# A nanobody interface on a DUF3800 domain-containing protein

A leucine near the C terminus marks this site on the target, a bacterial DUF3800 domain-containing protein. Aliphatic and aromatic side chains of the binder, a nanobody, gather around it. All structures and binding effects described here are computed predictions, and none has been measured.

Target sequence: MGIVMFVDETTSGSRSDGWGLEIAEERLAVGELIRRRVFQEVAEYNARTPAVFQGLVQPEDTERVLNGYALRTPRRIDPETQTELALKAFAGNGFLVLVGDRQVTELDEEIDLVLGTEVTFLKLVPLVGG

Starting binder: EVQLVESGGGVVQPGGSLRLSCAASGFTFGAYDMSWVRQAPGKGPEWVSSITKRFNRKLYADSVKGRFTISRDNSKNTLYLQMNSLRPEDTALYYCAKSNGELDTINYSSQGTLVTVSS

Co-folded model of the target and the binder:
Amino acid sequence: MGIVMFVDETTSGSRSDGWGLEIAEERLAVGELIRRRVFQEVAEYNARTPAVFQGLVQPEDTERVLNGYALRTPRRIDPETQTELALKAFAGNGFLVLVGDRQVTELDEEIDLVLGTEVTFLKLVPLVGG
Amino acid sequence: EVQLVESGGGVVQPGGSLRLSCAASGFTFGAYDMSWVRQAPGKGPEWVSSITKRFNRKLYADSVKGRFTISRDNSKNTLYLQMNSLRPEDTALYYCAKSNGELDTINYSSQGTLVTVSS
Repeated sequence: MGIVMFVDETTSGSRSDGWGLEIAEERLAVGELIRRRVFQEVAEYNARTPAVFQGLVQPEDTERVLNGYALRTPRRIDPETQTELALKAFAGNGFLVLVGDRQVTELDEEIDLVLGTEVTFLKLVPLVGG
Repeated sequence: EVQLVESGGGVVQPGGSLRLSCAASGFTFGAYDMSWVRQAPGKGPEWVSSITKRFNRKLYADSVKGRFTISRDNSKNTLYLQMNSLRPEDTALYYCAKSNGELDTINYSSQGTLVTVSS
């Protein structure tokens, strides 16, 4: 049991400050790790329902803005639906998951969650042709 | 001005190998994350691989991981993609791409180099 550090990065080189999530298990499948993160960010959003959702993937009926996703209609976000969107995005390389420096690619892969484990969610930024 | 010139494409049978090169100029090459992007006929652009400016961390799309290797030589301002175990679905125009930290984008503006994998 311990705190897993989540860090967000982008494929353009941006990196956020980390934040921690308490996880009781010593091993967890990648898909479950993604679910835990999504449930946490949805719970935090639903507590105050601000205008902008700052989460891993875009919810339905939102507009992408500079710092997240703006909801067109005030509402709570369903964490199960949001998790399904996140898992689909992972499968399509919408974001990558690194445990330390190791890229994991399979939802079924089990990860050892030792104390201080850092998990990076690395978002694929838009590809712009000129 | 930023210039990226790809080379090394060609026609190869399934299971074959190719090594792509990208000569870069007009910017401080080692200061940017660099990427390969490909576009198959009739499809949109697809991210293939990136190498970070710090620690040369190498990232791959699921479809190429284990078969492709990205590398860079900052002394020669050159980005590479070693492609092994090529499949027909790897057929595409391959572009070298530079990160843009202000816009959070990966920019590709070159002609690309064509890779054709056919049996």

Numbering runs sequentially along each chain, without an antibody scheme. The leucine is target Leu127, and the binder surrounds it with Val37, Trp47, Ile106 and Tyr108. Every edit below is in the binder. Each mutant is compared with the parent, the best design so far, and its edits carry forward only where stated.

## The CDR3 loop and the target's C-terminal tail

The first edit is I106L. Binder Ile106 rests against target Thr11, Val125 and Leu127, and forms main-chain hydrogen bonds with target Pro126 and Val128. Carrying I106L, the binder is predicted to attach less firmly. The mutant cannot be placed reliably, so its contacts are unknown. Moving the side chain's branch point may spoil the fit in this particular parent.

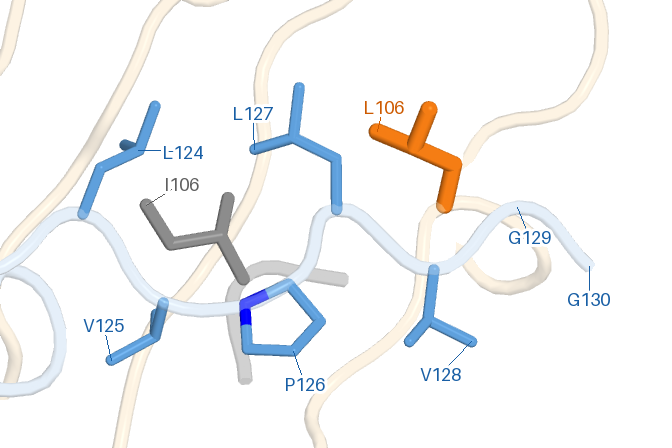
I106L is overlaid on the parent's pose near target Val125 and Leu127, with the old side chain gray, the new one orange and target residues blue. Throughout, dashed lines are the polar contacts of just the one model drawn; some don't hold up in repeat predictions, and the text doesn't count them.

The next mutant pairs I106L with Y108M. Like Ile106, binder Tyr108 lies along the tail, touching target Leu127, Val128 and Gly129 and pairing its backbone with Val128 and Gly130. Here's what the pair does: it lowers predicted affinity sharply. No dependable pose emerges. The loss exceeds that from I106L alone, suggesting that flexible methionine is a poor substitute for the broad tyrosine ring.

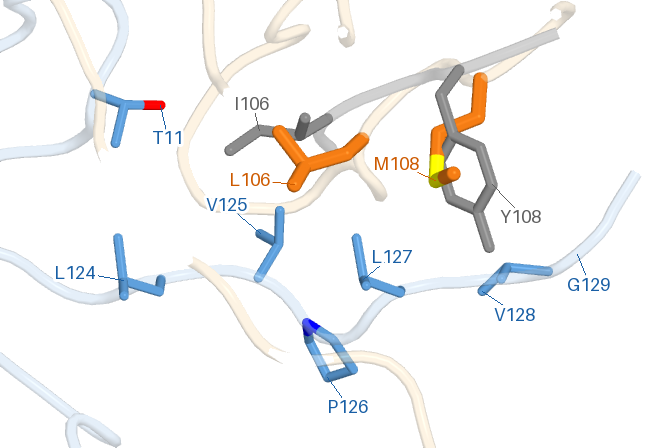
I106L and Y108M are shown with target Thr11 and Leu124 through Gly129.

I106R puts a charged side chain where isoleucine meets target Val125 and Leu127. Under this edit, modelled binding is far worse, and the binder's position is uncertain. A likely reason is the cost of stripping water from a long, charged residue at a nonpolar surface.

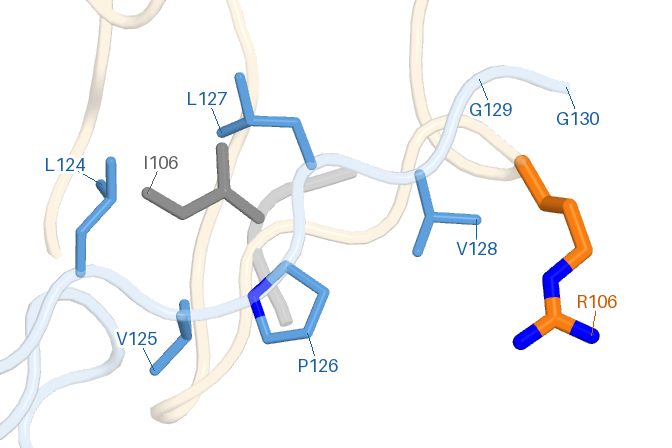
I106R is overlaid on the parent's pose beside target Leu124 through Gly130.

S99T and T105N come together. Binder Ser99 touches target Ser12, while binder Thr105 leans on target Val128. With this mutant, binding is expected to fall far below the parent's, and no trustworthy structure shows why. An added methyl might crowd the target serine, or asparagine might suit the valine poorly, but neither edit is isolated.

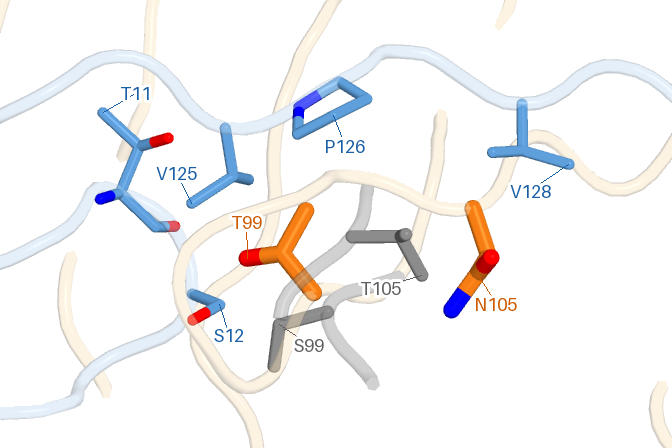
S99T and T105N are overlaid on the parent's pose near target Ser12 and Val128.

## Around the target's Thr11 loop

T52M changes a binder threonine that has no lasting contact with the target. Carrying T52M, the binder is predicted to attach more firmly, and this mutant becomes the parent. Binder Met52 reaches target Thr11, which binder Ile106 now stops touching. A longer, nonpolar side chain probably fills space that threonine leaves open.

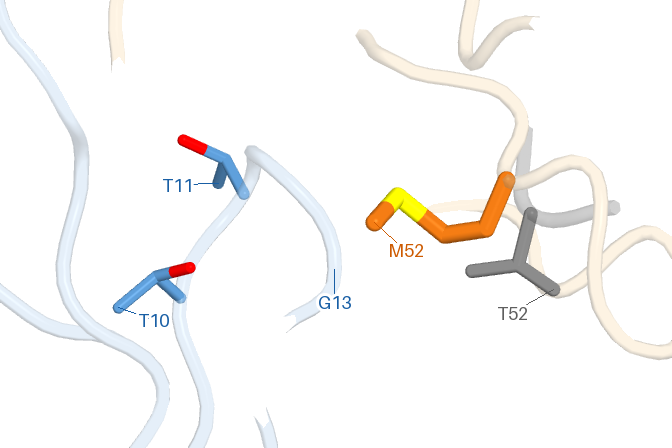
T52M is shown with target Thr10, Thr11 and Gly13.

D33N removes the charge from binder Asp33, which only grazes target Thr11, Ser12 and Gly13. The edit leaves computed affinity about unchanged. Binder Asn33 hydrogen-bonds to the backbone of target Thr11, and binder Arg57 gains a salt bridge to target Asp101. Such polar contacts replace interactions with water, which may be why they bring no clear benefit here.

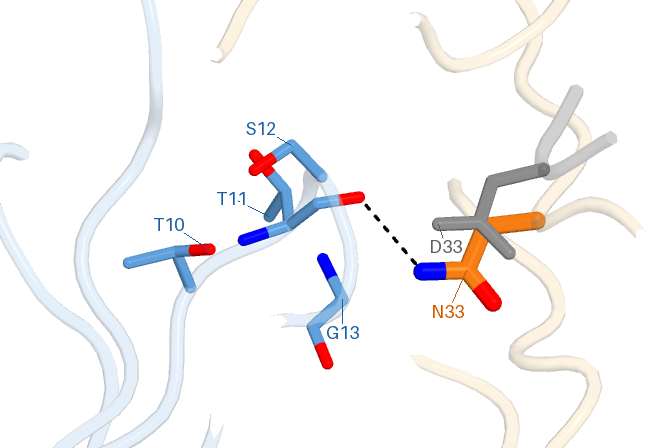
D33N appears beside target Thr10 through Gly13.

I106L returns on the Met52 parent, where the isoleucine side chain contacts target Val125 and Leu127. Under this edit, predicted binding is essentially unaffected. Leucine keeps the backbone bonds and the contact with target Leu127, while trading Val125 for Thr11. The same edit was unfavorable alongside binder Thr52, so its effect appears to depend on what else sits around target Thr11.

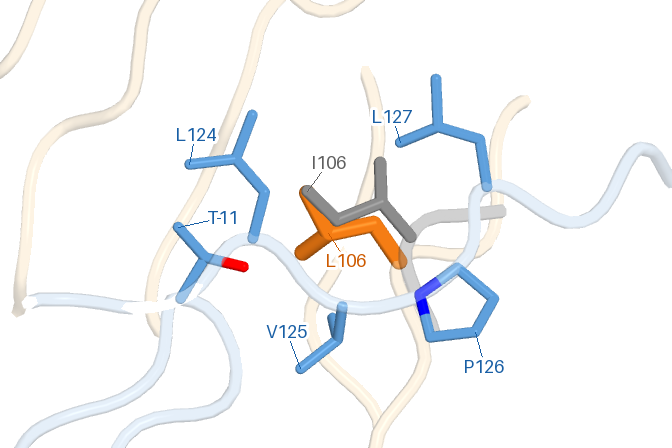
I106L is shown with target Thr11, Val125 and Leu127.

G101R adds a long, positive side chain at a binder glycine with no persistent target contact. With this mutant, binding is expected to increase, and it becomes the parent. Binder Arg101 only brushes target Ser12, so the contacts do not explain the gain. Replacing glycine may restrict the loop's motion.

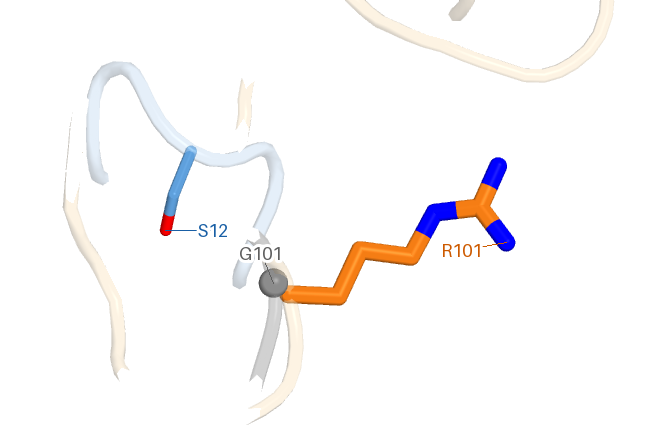
G101R is shown near target Ser12.

## The target's strand surface and neighboring loop

The parent now carries T52M and G101R, and the next mutant adds D33E and L59Y. Here binder Asp33 hydrogen-bonds to the backbone of target Gly13, and binder Leu59 sits against target Leu96, Leu98 and Leu122. Carrying both edits, the binder is predicted to attach about as firmly as before.

Binder Glu33 touches target Gly13 without the hydrogen bond. Binder Tyr59 retains the leucine contacts and hydrogen-bonds to target Glu9. Binder Met52 also meets Glu9, and binder Asp62 adds a hydrogen bond to target Asn93. Both edits could be neutral, or their effects could cancel.

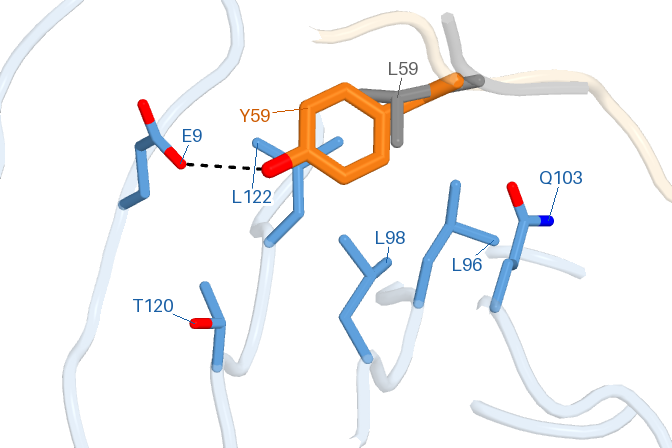
L59Y is shown with target Glu9, Leu96, Leu98 and Leu122.

D104E lengthens binder Asp104, a hydrogen-bond partner of target Ser12. The edit keeps modelled affinity about the same. Glutamate bonds to target Ser14 instead, suggesting that either serine can serve a carboxylate at this position.

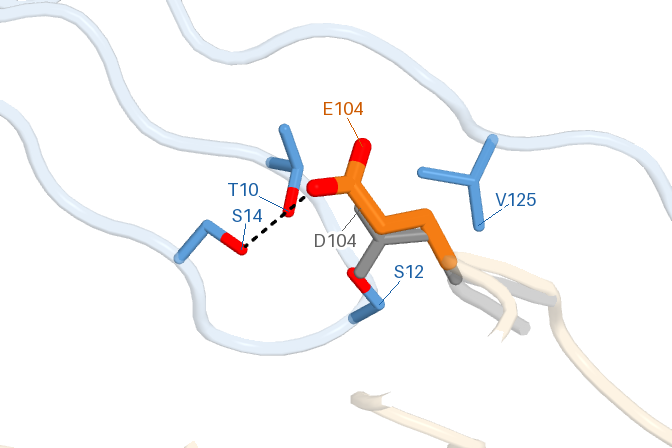
D104E appears with target Ser12 and Ser14.

R57P replaces binder Arg57, which forms a salt bridge with target Glu9, lies against Leu98 and sits near the like-charged Arg15. Under this edit, predicted binding is much worse. Proline holds no stable target contact, and binder Arg54 also loses touch with target Arg15. Lost packing and charge pairing may both contribute, as may proline's constraint on the backbone.

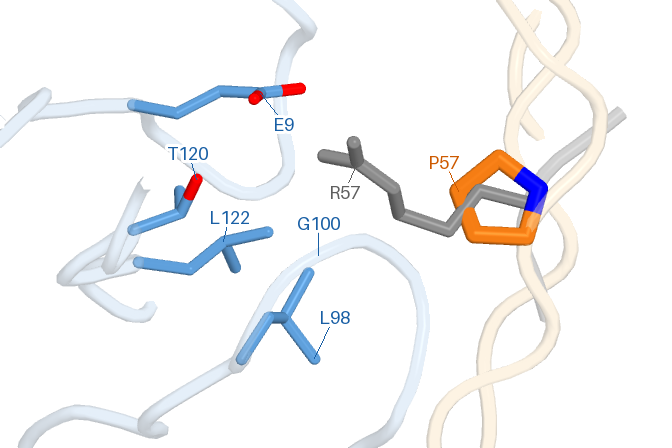
R57P is shown with target Glu9, Leu98 and Leu122.

R54N changes binder Arg54, which rests against target Arg15 although both are positive. With this mutant, binding is expected to stay level with the parent's. Asparagine makes no sustained target contact. Relief from repulsion may offset the lost packing, or the position may simply contribute little.

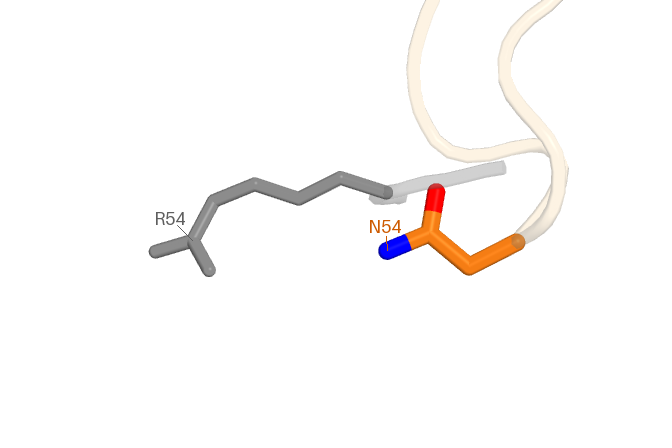
R54N is shown with the parent overlaid on the new pose and no target residue close enough to draw.

L59G removes the binder side chain that covers target Leu96, Leu98 and Leu122. Carrying L59G, the binder is predicted to attach far less firmly. Those contacts vanish and the pose shifts, with binder Met52 leaving target Thr11 and binder Arg54 leaving target Arg15. Hydrophobic bulk here probably helps seat the whole binder.

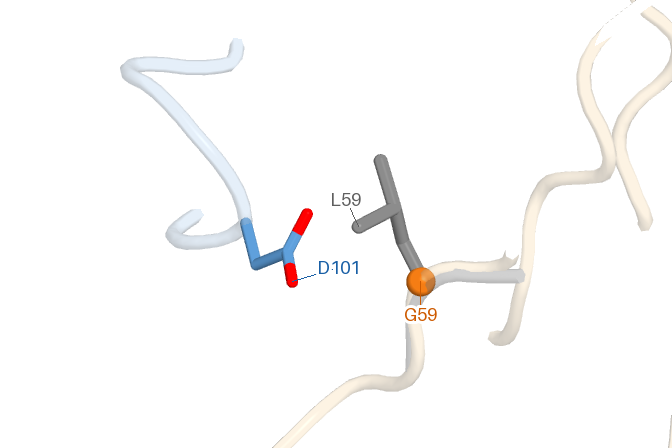
L59G is shown with target Asp101, with the parent overlaid on the new pose.

L59F offers the same target leucines an aromatic ring in place of binder Leu59. The edit lowers computed affinity, though less severely than glycine does. Phenylalanine touches target Leu98 and Leu122 but misses Leu96, and the contacts of binder Met52 and Arg54 are again lost. Size alone is an unlikely cause, since tyrosine is tolerated alongside D33E. Covering the entire patch may matter more, and tyrosine's bond to target Glu9 may help it do so.

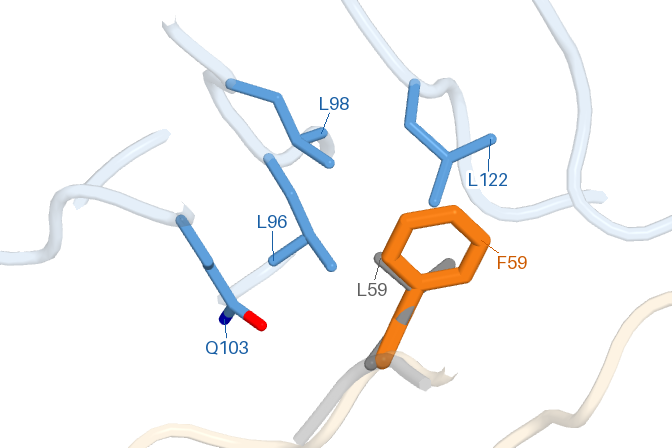
L59F appears with target Leu96, Leu98, Gln103 and Leu122.

## The target's loop from Thr11 to Arg15

R54S and D104E alter the binder residues that meet target Arg15 and Ser12, respectively. Under this pair, predicted binding is about the same. Binder Ser54 has no regular target partner, binder Glu104 again bonds to target Ser14, and binder Met52 loses target Thr11. This agrees with the tolerance seen for R54N and D104E separately.

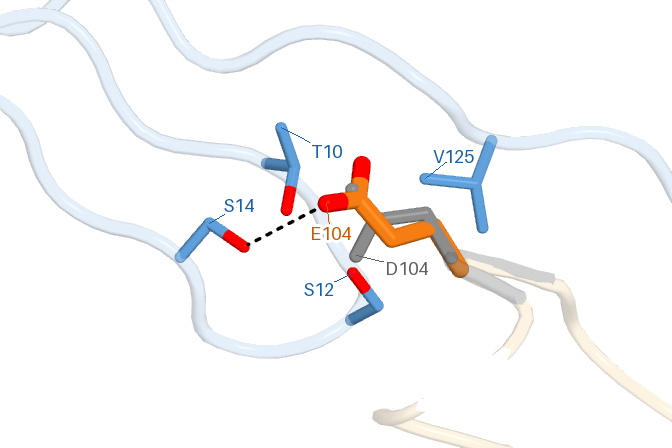
D104E is shown with target Thr10, Ser12, Ser14 and Val125.

D33N and I106L are now combined. In the parent, binder Asp33 bonds to the backbone of target Gly13, and binder Ile106 contacts target Val125 and Leu127. With this mutant, binding is expected to increase, so both edits carry forward.

Binder Asn33 bonds to the backbone of target Thr11. Binder Leu106 touches target Thr11, Val125 and Leu127 while keeping its backbone bonds, and binder Arg101 settles against target Gly13. Together these may give a closer fit around the loop. Each edit was neutral alone on the Met52 parent, before G101R, so the gain could depend on their pairing, on Arg101, or on both.

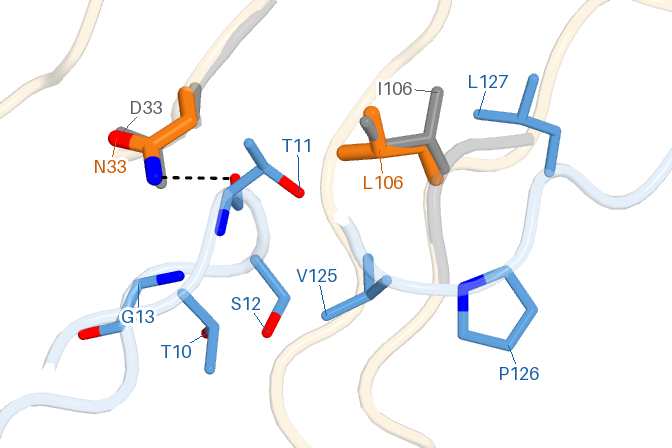
D33N and I106L are shown with target Thr11, Gly13, Val125 and Leu127.

M52L swaps the binder methionine resting on target Thr11 for a branched side chain. Carrying M52L, the binder is predicted to attach with about equal firmness. Leucine only skims target Glu9 and Leu122, and binder Arg57 loses its salt bridge to Glu9. Nonpolar bulk at position 52 may therefore matter more than the Thr11 contact itself. The result also cautions against blaming R57P's predicted loss solely on that salt bridge.

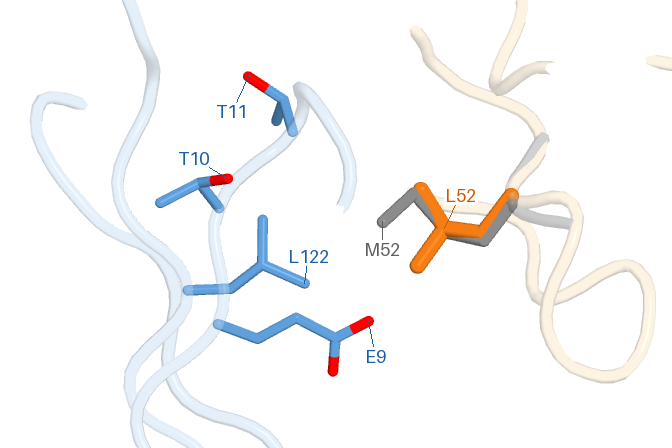
M52L appears with target Glu9, Thr11 and Leu122.

D104T replaces binder Asp104, which in this parent hydrogen-bonds to both target Ser12 and Ser14. The edit lowers predicted affinity greatly, and the mutant has no reliable pose. Since glutamate is tolerated in an earlier parent, the serines probably favor a carboxylate, whose charge and reach threonine lacks.

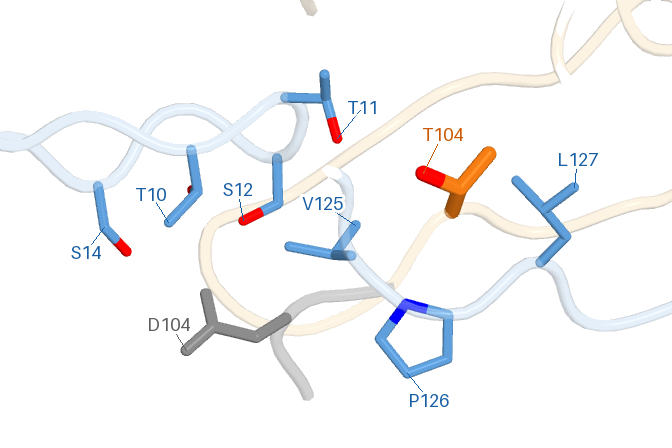
D104T is overlaid on the parent's pose near target Ser12 and Ser14.

## The whole interface

The best design carries D33N, T52M, G101R and I106L, and is predicted to bind far better than the starting binder.

Final binder: EVQLVESGGGVVQPGGSLRLSCAASGFTFGAYNMSWVRQAPGKGPEWVSSIMKRFNRKLYADSVKGRFTISRDNSKNTLYLQMNSLRPEDTALYYCAKSNRELDTLNYSSQGTLVTVSS

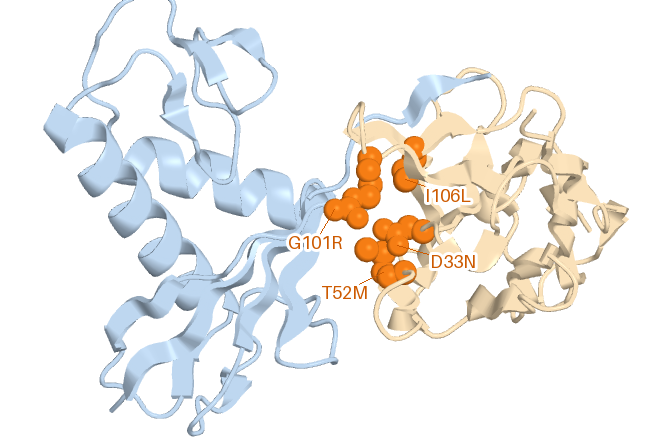
The final complex is shown with the target pale blue, the binder pale orange and the side chains that differ from the start as orange spheres.

The predictions favor a binder that covers two hydrophobic surfaces. At the target's tail, binder Leu106 and Tyr108 pair with the backbone and enclose target Leu127, joined by binder Val37 and Trp47, which were not varied. On target Leu96, Leu98 and Leu122, binder position 59 calls for a side chain that spans the patch, such as leucine or possibly tyrosine.

Around the target's Thr11 loop, the favored binder has a carboxylate at 104, methionine or leucine at 52, arginine at 101, and Asn33 together with Leu106. Binder Arg57 is best kept near target Glu9 and Asp101, whereas position 54 accepts smaller polar residues.

The predictions argue against arginine at binder position 106, proline at 57, glycine or phenylalanine at 59, and threonine at 104. They also disfavor S99T with T105N, and I106L while Thr52 remains, especially when Y108M accompanies it.